Designing a minibinder against NosD

The target is NosD, a nitrous oxide reductase family maturation protein from an unclassified Candidatus Accumulibacter. The sequence used here may represent a single domain.

Target sequence: MPVAAIREPGLILRLRPPLLRPARALLVAALLAALLSPLHATRAAAVPPPLQTWVDLTPTSGTLGAPLGVYAGPVVISRPIAIDGRGQITVDGGGKGTVVTLRASGVTLRGLHLKHSGDSHDGIDSGLLIENGSHNMIENNVIDNVLFGITLQG

The site consists mostly of beta strands, one near the start of this sequence and several near its end. A 92-residue minibinder pairs its own strands with them through backbone hydrogen bonds.

Starting binder: MATIEIRLAELPDGDYPLALKDADGKRHIIVFAKRGDTLFISGVPNEPFPSFYVDRDEDGTITIEVPDVEELSEEEAEEALAAYRERLRRRR

Modelled complex:
């Protein structure tokens, strides 16, 4: 079984074969969303509502219950919560700072579109910053229009 | 699955590109860039970022698990990394 060619004392790579994946059953994840809602004229671009409001309402070990759509960052997650945007929640940083910061362990961040961080190298403006946490799951996220993708500090 | 263990205190500053292949046969480059106490994790621009689990134990070891990736042969890995390095030379 081939292994990555990089050998450094501080970096160890181990590869395992993938197990049989029931994930191919997700080929039927065809979401025939009921699109009966928005027939109204689109207004001029308004500032998206902050996602932080919904994060603050989510209890420890809870799952965020925000409606699908576009939200403003920044977002700071300081408790173990789960967010599953199912590919339909966007967090727009508005061109300022880091879009999402994790300051907790046990966070699940799934199915989000994180975009539009600031452009400050000194600020290390990132799509996602993970500070000092353990047991964090980052799954099926799209990160674009950011200075740094994902940054780990601690 | 690929498991990457990083001891930041032992890893010299630098860029550490890793080539992986998903279940569909698509190749991905994940770059781990170490600068002091900071680890940057980036993919190739305009490509989806791989899913991963990240953990940190009490001694500061960072463990990153990337599910749903397949083996790359030595030749495949060299080819993917060579292509990545060529793209890097074209950028500023």
């Amino acid at each position: 079984m081939p292994v990555a060619a990089i050998r450094e004392p501080g970096l160890i790579l181990r590869l395992r074969p993938p197990l049989l994946r029931p994930a191919r059953a997700l080929l039927v994840a065809a979401l025939l969303a009921a699109l009966l809602s928005p027939l109204h004229a689109t207004r001029a671009a308004a500032v998206p509502p902050p996602l932080q409001t919904w994060v603050d309402l989510t209890p420890t070990s809870g799952t965020l219950g925000a409606p699908l759509g576009v939200y403003a960052g920044p977002v700071v997650i300081s408790r173990p919560i789960a967010i599953d945007g199912r590919g339909q929640i966007t967090v727009d940083g508005g061109g300022k700072g880091t879009v999402v910061t994790l300051r907790a362990s046990g966070v699940t961040l799934r199915g989000l579109h994180l975009k539009h961080s600031g452009d400050s190298h000194d600020g290390i403006d990132s799509g996602l910053l993970i500070e000092n946490g353990s047991h964090n799951m980052i799954e099926n996220n799209v990160i674009d229009n950011v200075l740094f993708g994902i940054t780990l500090q601690g | 699955m690929a498991t990457i263990e990083i001891r930041l205190a032992e890893l010299p500053d630098g860029d550490y590109p890793l080539a992986l292949k998903d279940a569909d046969g698509k190749r991905h480059i994940i770059v781990f860039a170490k600068r002091g106490d900071t680890l940057f994790i980036s993919g190739v621009p305009n490509e989806p970022f791989p899913s991963f689990y990240v953990d940190r134990d009490e001694d500061g070891t960072i463990t990153i698990e990337v599910p749903d990736v397949e083996e790359l042969s030595e030749e495949e890995a060299e080819e993917a990394l060579a292509a990545y390095r060529e793209r890097l030379r074209r950028r500023r």

Binder strand 1 runs along target G10 to R16, strand 4 pairs with target I150 and L152, and strand 5 follows target H135 to I138. All the structures and binding outcomes here are predicted, not measured. Each mutant is made from, and compared with, the best design so far, called the incumbent. Substitutions always refer to the binder.

1. M1->Q with F40->Y is predicted to leave complex formation about the same. Q1 keeps the backbone pairing with target R16, which needs no particular side chain. On strand 4, Y40 adds a hydroxyl to the ring and still lies against target I124, F148 and T151. The pose shifts, and hydrogen bonds to target Q153 and H135 are lost. The starting design remains the incumbent.

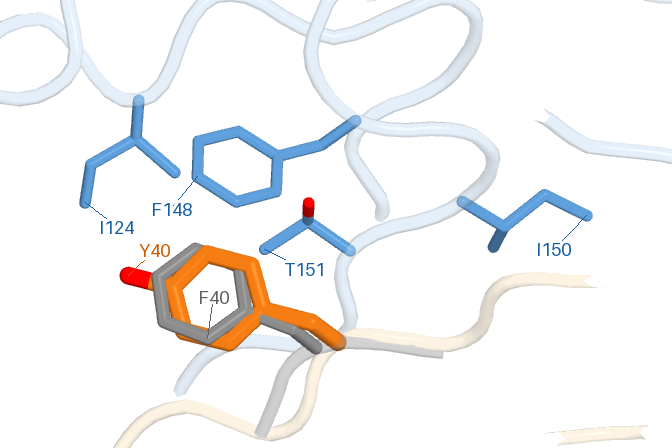
F40->Y beside target I124, F148, I150 and T151, with the old side chain gray, the new one orange and target residues blue. Only one of the repeated predictions is pictured each time, with dashes for its possible hydrogen bonds; the text follows the consensus of the predictions, so the two can differ.

2. With L39->N and F49->Q, predicted engagement of the target wanes sharply. In the incumbent, L39 on strand 4 rests against target L152, and loop residue F49 against target I150. The mutant has no reliable pose and is dropped. Polar amides probably suit these hydrophobic contacts poorly, though the two effects cannot be separated.

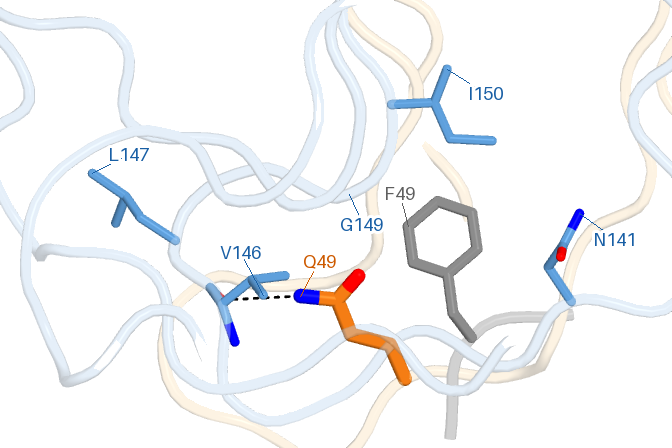
F49->Q with target N141, V146, L147, G149 and I150.

3. P12->Y leaves predicted affinity essentially as is. This loop proline only grazes target E8, and the larger tyrosine finds no lasting partner. The pose shifts and binder I4 loses touch with target L11, at no evident cost. The incumbent stays.

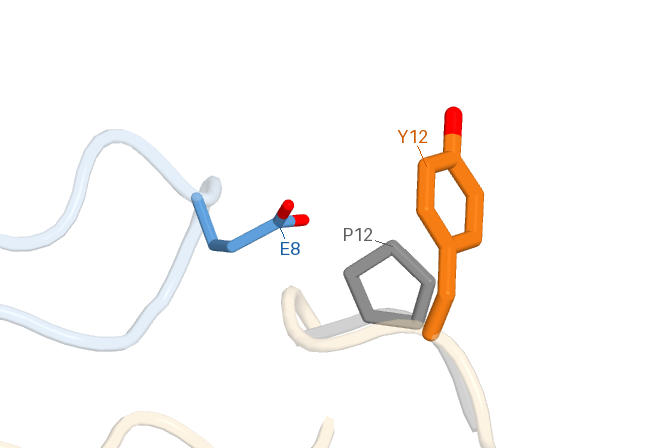
P12->Y near target E8.

4. I6->V likely leaves complex formation unaffected, according to the prediction. Valine is one carbon smaller but shares the branched shape that suits a strand, and it still reaches target L11 from strand 1. The incumbent keeps I6.

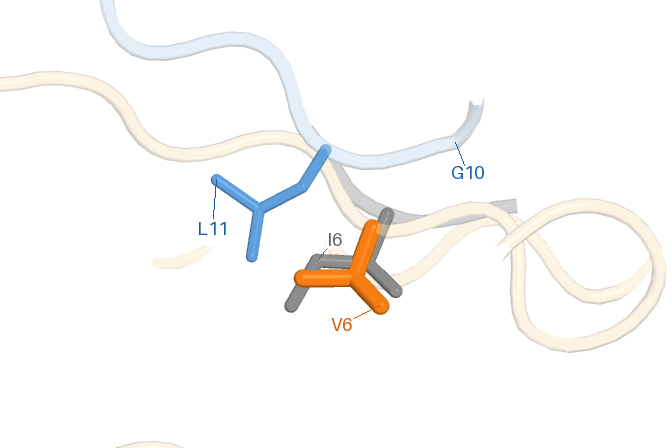
I6->V with target G10 and L11.

5. With E5->Y and I6->N, modelled engagement persists nearly unchanged. Y5 gives up a salt bridge to target R14 and leans on target I12, while N6 trades target L11 for a hydrogen bond to the target G10 backbone. Strand 1 changes register: binder A2 and I4 now pair with target R14 and I12, replacing the old backbone bonds. This strand seems to have more than one workable alignment. Neither substitution is kept.

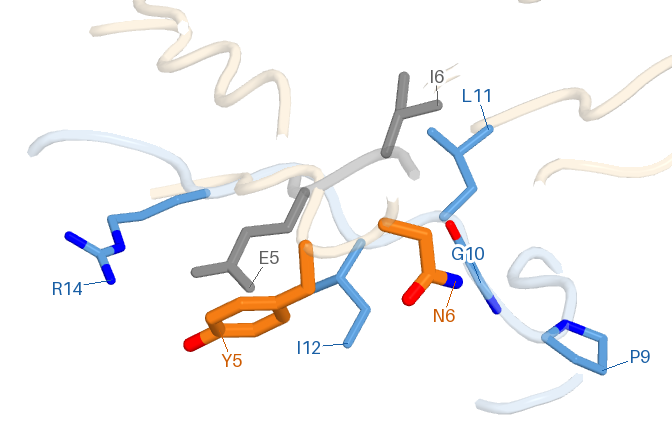
E5->Y and I6->N, with the old binder laid onto the new pose, beside target P9, G10, L11, I12 and R14.

6. V54->I with P67->F is predicted to favor complex formation. On strand 5, I54 keeps its backbone bonds to target H135 and N136, while its packing moves from target N136 to L152. In a loop where proline had no stable contact, F67 meets target M137. Binder F49 also gains a backbone bond to target N141, although binder D55 loses its hydrogen bonds to target H135. Added hydrophobic contact may explain the gain, but neither substitution can claim it alone. This mutant becomes the incumbent.

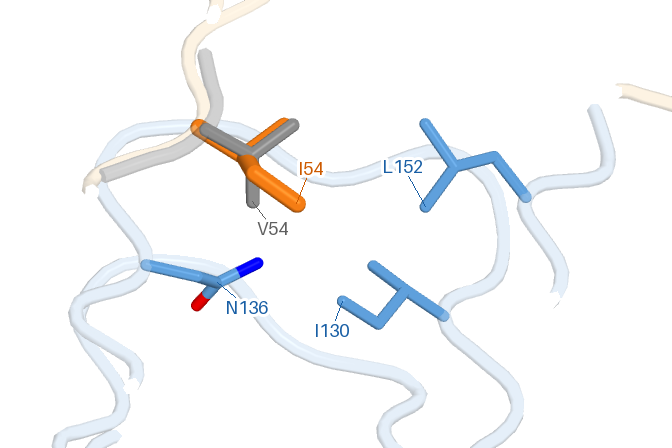
V54->I with target I130, N136 and L152.

7. Y53->N weakens predicted affinity for the target. The strand 5 tyrosine spreads across target H135, N136 and M137, whereas asparagine reaches only M137. New hydrogen bonds from binder D55 and R56 do not make up the difference, which suggests that the ring's broad surface matters here. Y53 stays.

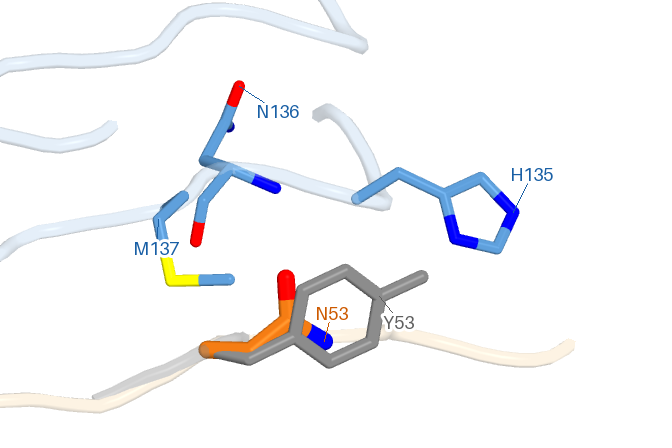
Y53->N with target H135, N136 and M137.

8. Y16->F is expected to leave complex formation much as it was. Either ring on strand 2 sits against target E8 and L11, so the hydroxyl appears dispensable. Binder I54 and D55 pick up contacts without a clear benefit, and the incumbent stands.

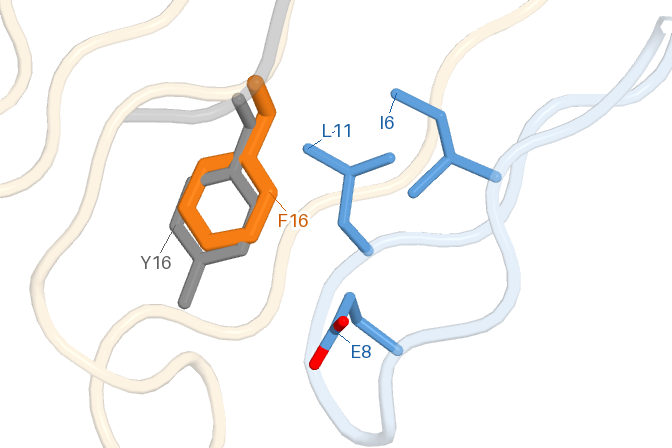
Y16->F with target I6, E8 and L11.

9. For the E71->K mutant, computed engagement holds steady. Both side chains touch target L15 from strand 7, plausibly through their hydrocarbon stems, which would explain why reversing the charge matters so little. The incumbent keeps E71.

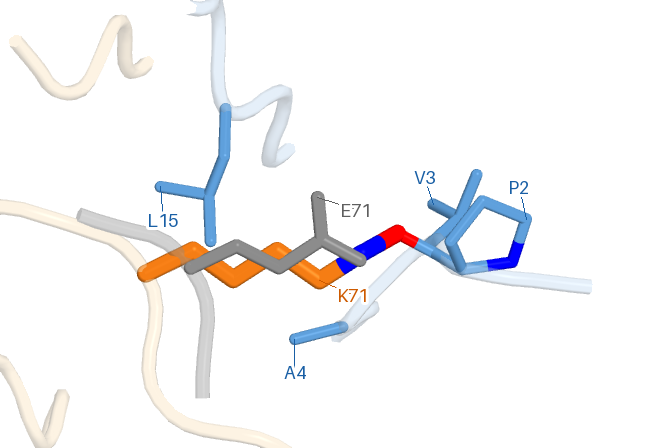
E71->K with target P2, V3, A4 and L15.

10. F40->A with Y53->K lowers predicted affinity. A40 retains target F148 but loses I124 and T151, and K53 retains target M137 but loses H135 and N136. Both changes remove an aromatic ring, so either could contribute. The shrunken contact at binder position 53 does resemble the one in mutant 7. The pair is dropped.

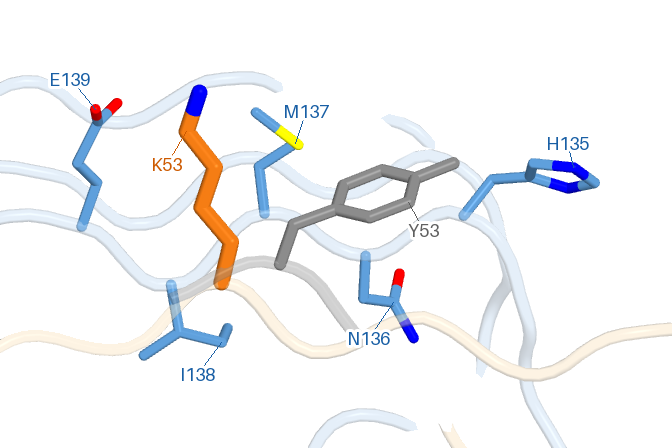
Y53->K beside target H135 through E139.

11. L39->E is predicted to disfavor complex formation. Glutamate preserves both the backbone pairing and the side-chain contact with target L152, but the pose shifts, parting binder I4 from target L13 and binder Y16 from target L11. A carboxylate probably pays a price for shedding water beside a leucine, so a contact can survive while becoming less favorable. L39 stays.

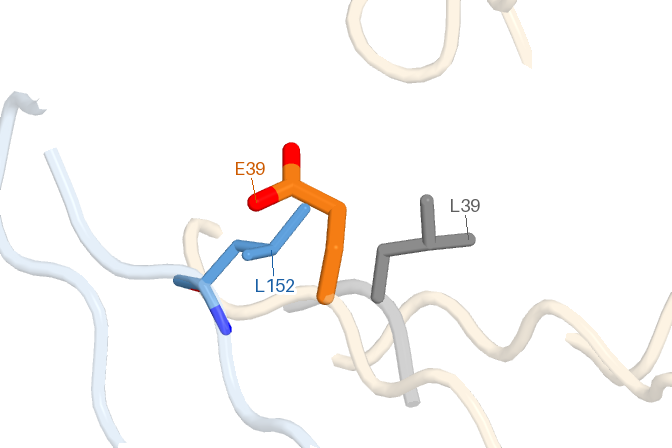
L39->E with target L152.

12. With E70->N and L72->M, expected engagement is about unchanged. Position 70 on binder strand 7 has no consistent target contact with either side chain. In the following loop, M72 merely brushes target P2 and V3, where leucine had no steady partner. Both positions look peripheral, and the incumbent remains.

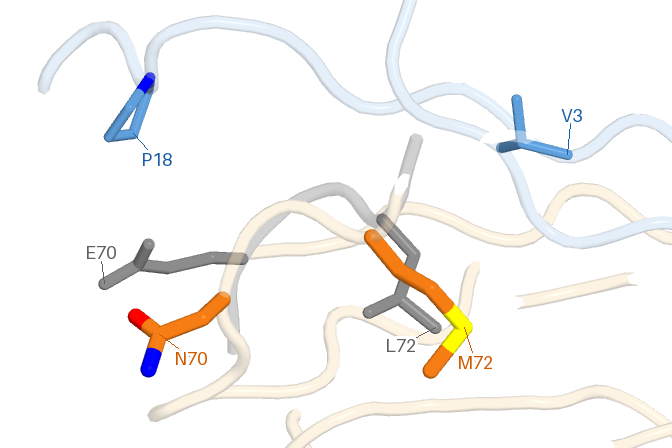
L72->M and E70->N with target V3 and P18.

13. L18->V with I54->S leaves modelled affinity roughly as is. On strand 2, V18 contacts target L13, whereas leucine only skimmed target I6. S54 keeps the backbone bonds to target H135 and N136, but both it and binder L39 lose their packing against target L152. The substitutions may offset each other, or position 54 may depend mainly on its backbone. Neither is carried forward.

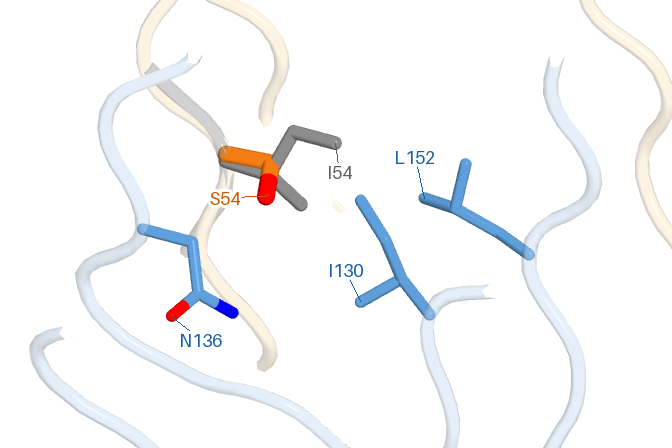
I54->S with target I130, N136 and L152.

14. F40->E with F52->L has little predicted effect on complex formation. E40 touches target F148 but no longer I124 or T151. On strand 5, L52 keeps the backbone pairing with target I138 while losing the ring's contacts with target I138 and I150. Neither phenylalanine appears essential, which hints that Y53 is the costlier loss in mutant 10. The incumbent is unchanged.

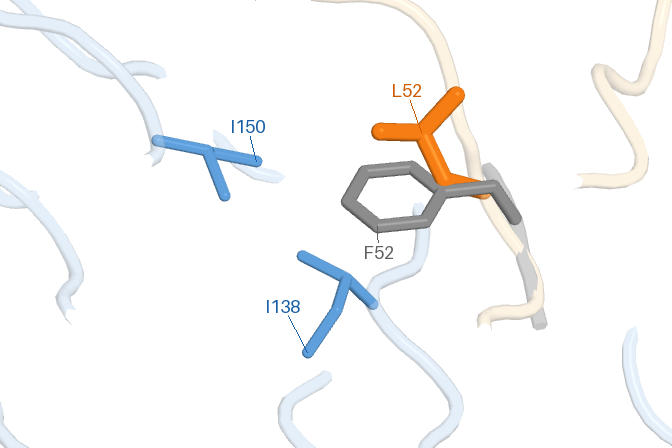
F52->L with target I138 and I150.

15. With F52->M, predicted engagement of the target intensifies. Like leucine, methionine retains the backbone pairing with target I138 and gives up the packing against target I138 and I150. Binder D55 regains a hydrogen bond to the target H135 backbone, but that also happens in mutants that bring no gain. The contacts therefore do not explain the improvement. This mutant becomes the incumbent.

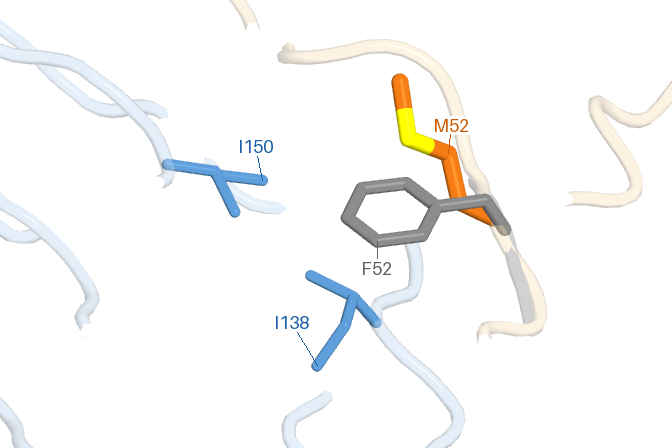
F52->M with target I138 and I150.

16. T3->E leaves computed affinity about where it was. E3 keeps the strand 1 backbone pairing with target R14, lies against that residue and adds a salt bridge to target R16. Glutamate complements these arginines, but competition from water may cancel the benefit. The substitution is not kept.

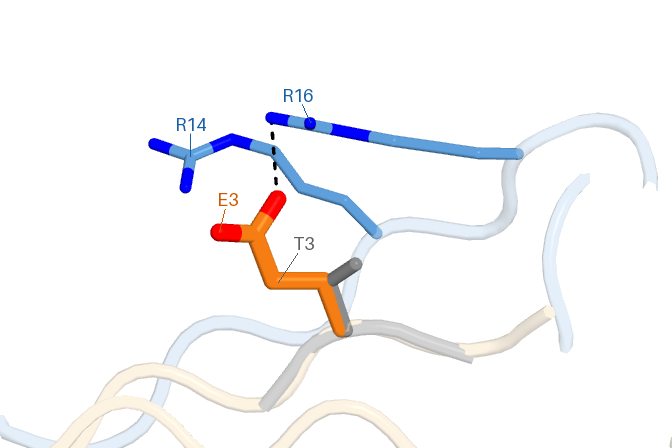
T3->E with target R14 and R16.

The best design overall is mutant 15, which carries F52->M, V54->I and P67->F. It is predicted to bind far better than the starting design, and its interface is modelled with confidence.

Final binder: MATIEIRLAELPDGDYPLALKDADGKRHIIVFAKRGDTLFISGVPNEPFPSMYIDRDEDGTITIEVFDVEELSEEEAEEALAAYRERLRRRR

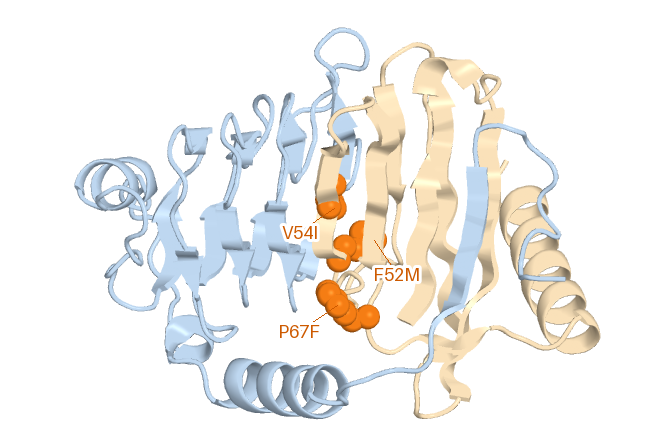
The whole final complex, with the target pale blue, the binder pale orange and the side chains that differ from the start as orange spheres.

The predictions favor a binder that pairs backbones with three stretches of the target, around I12 to R16, H135 to I138 and I150 to L152, and covers the nearby hydrophobic side chains. Binder L39, I41, I54 and I62 gather around target L152, while binder F49 covers target I143 and I150. Among these, the case for a nonpolar side chain is clearest at position 39. Binder I41 and I62 are untested, and serine at 54 is tolerated alongside V18.

Along target H135 to I138, the models prefer a broad aromatic residue such as tyrosine at binder position 53, and methionine over phenylalanine at 52. They also favor binder I54 and F67 as a pair, with the ring against target M137. Binder strand 1 and positions 16, 40 and 71 are more forgiving, and an extra salt bridge from position 3 brings no clear gain. The changes to avoid, by these predictions, are a negative charge at binder position 39, polar residues at 39 and 49 together, and a small polar or charged side chain in place of the ring at 53.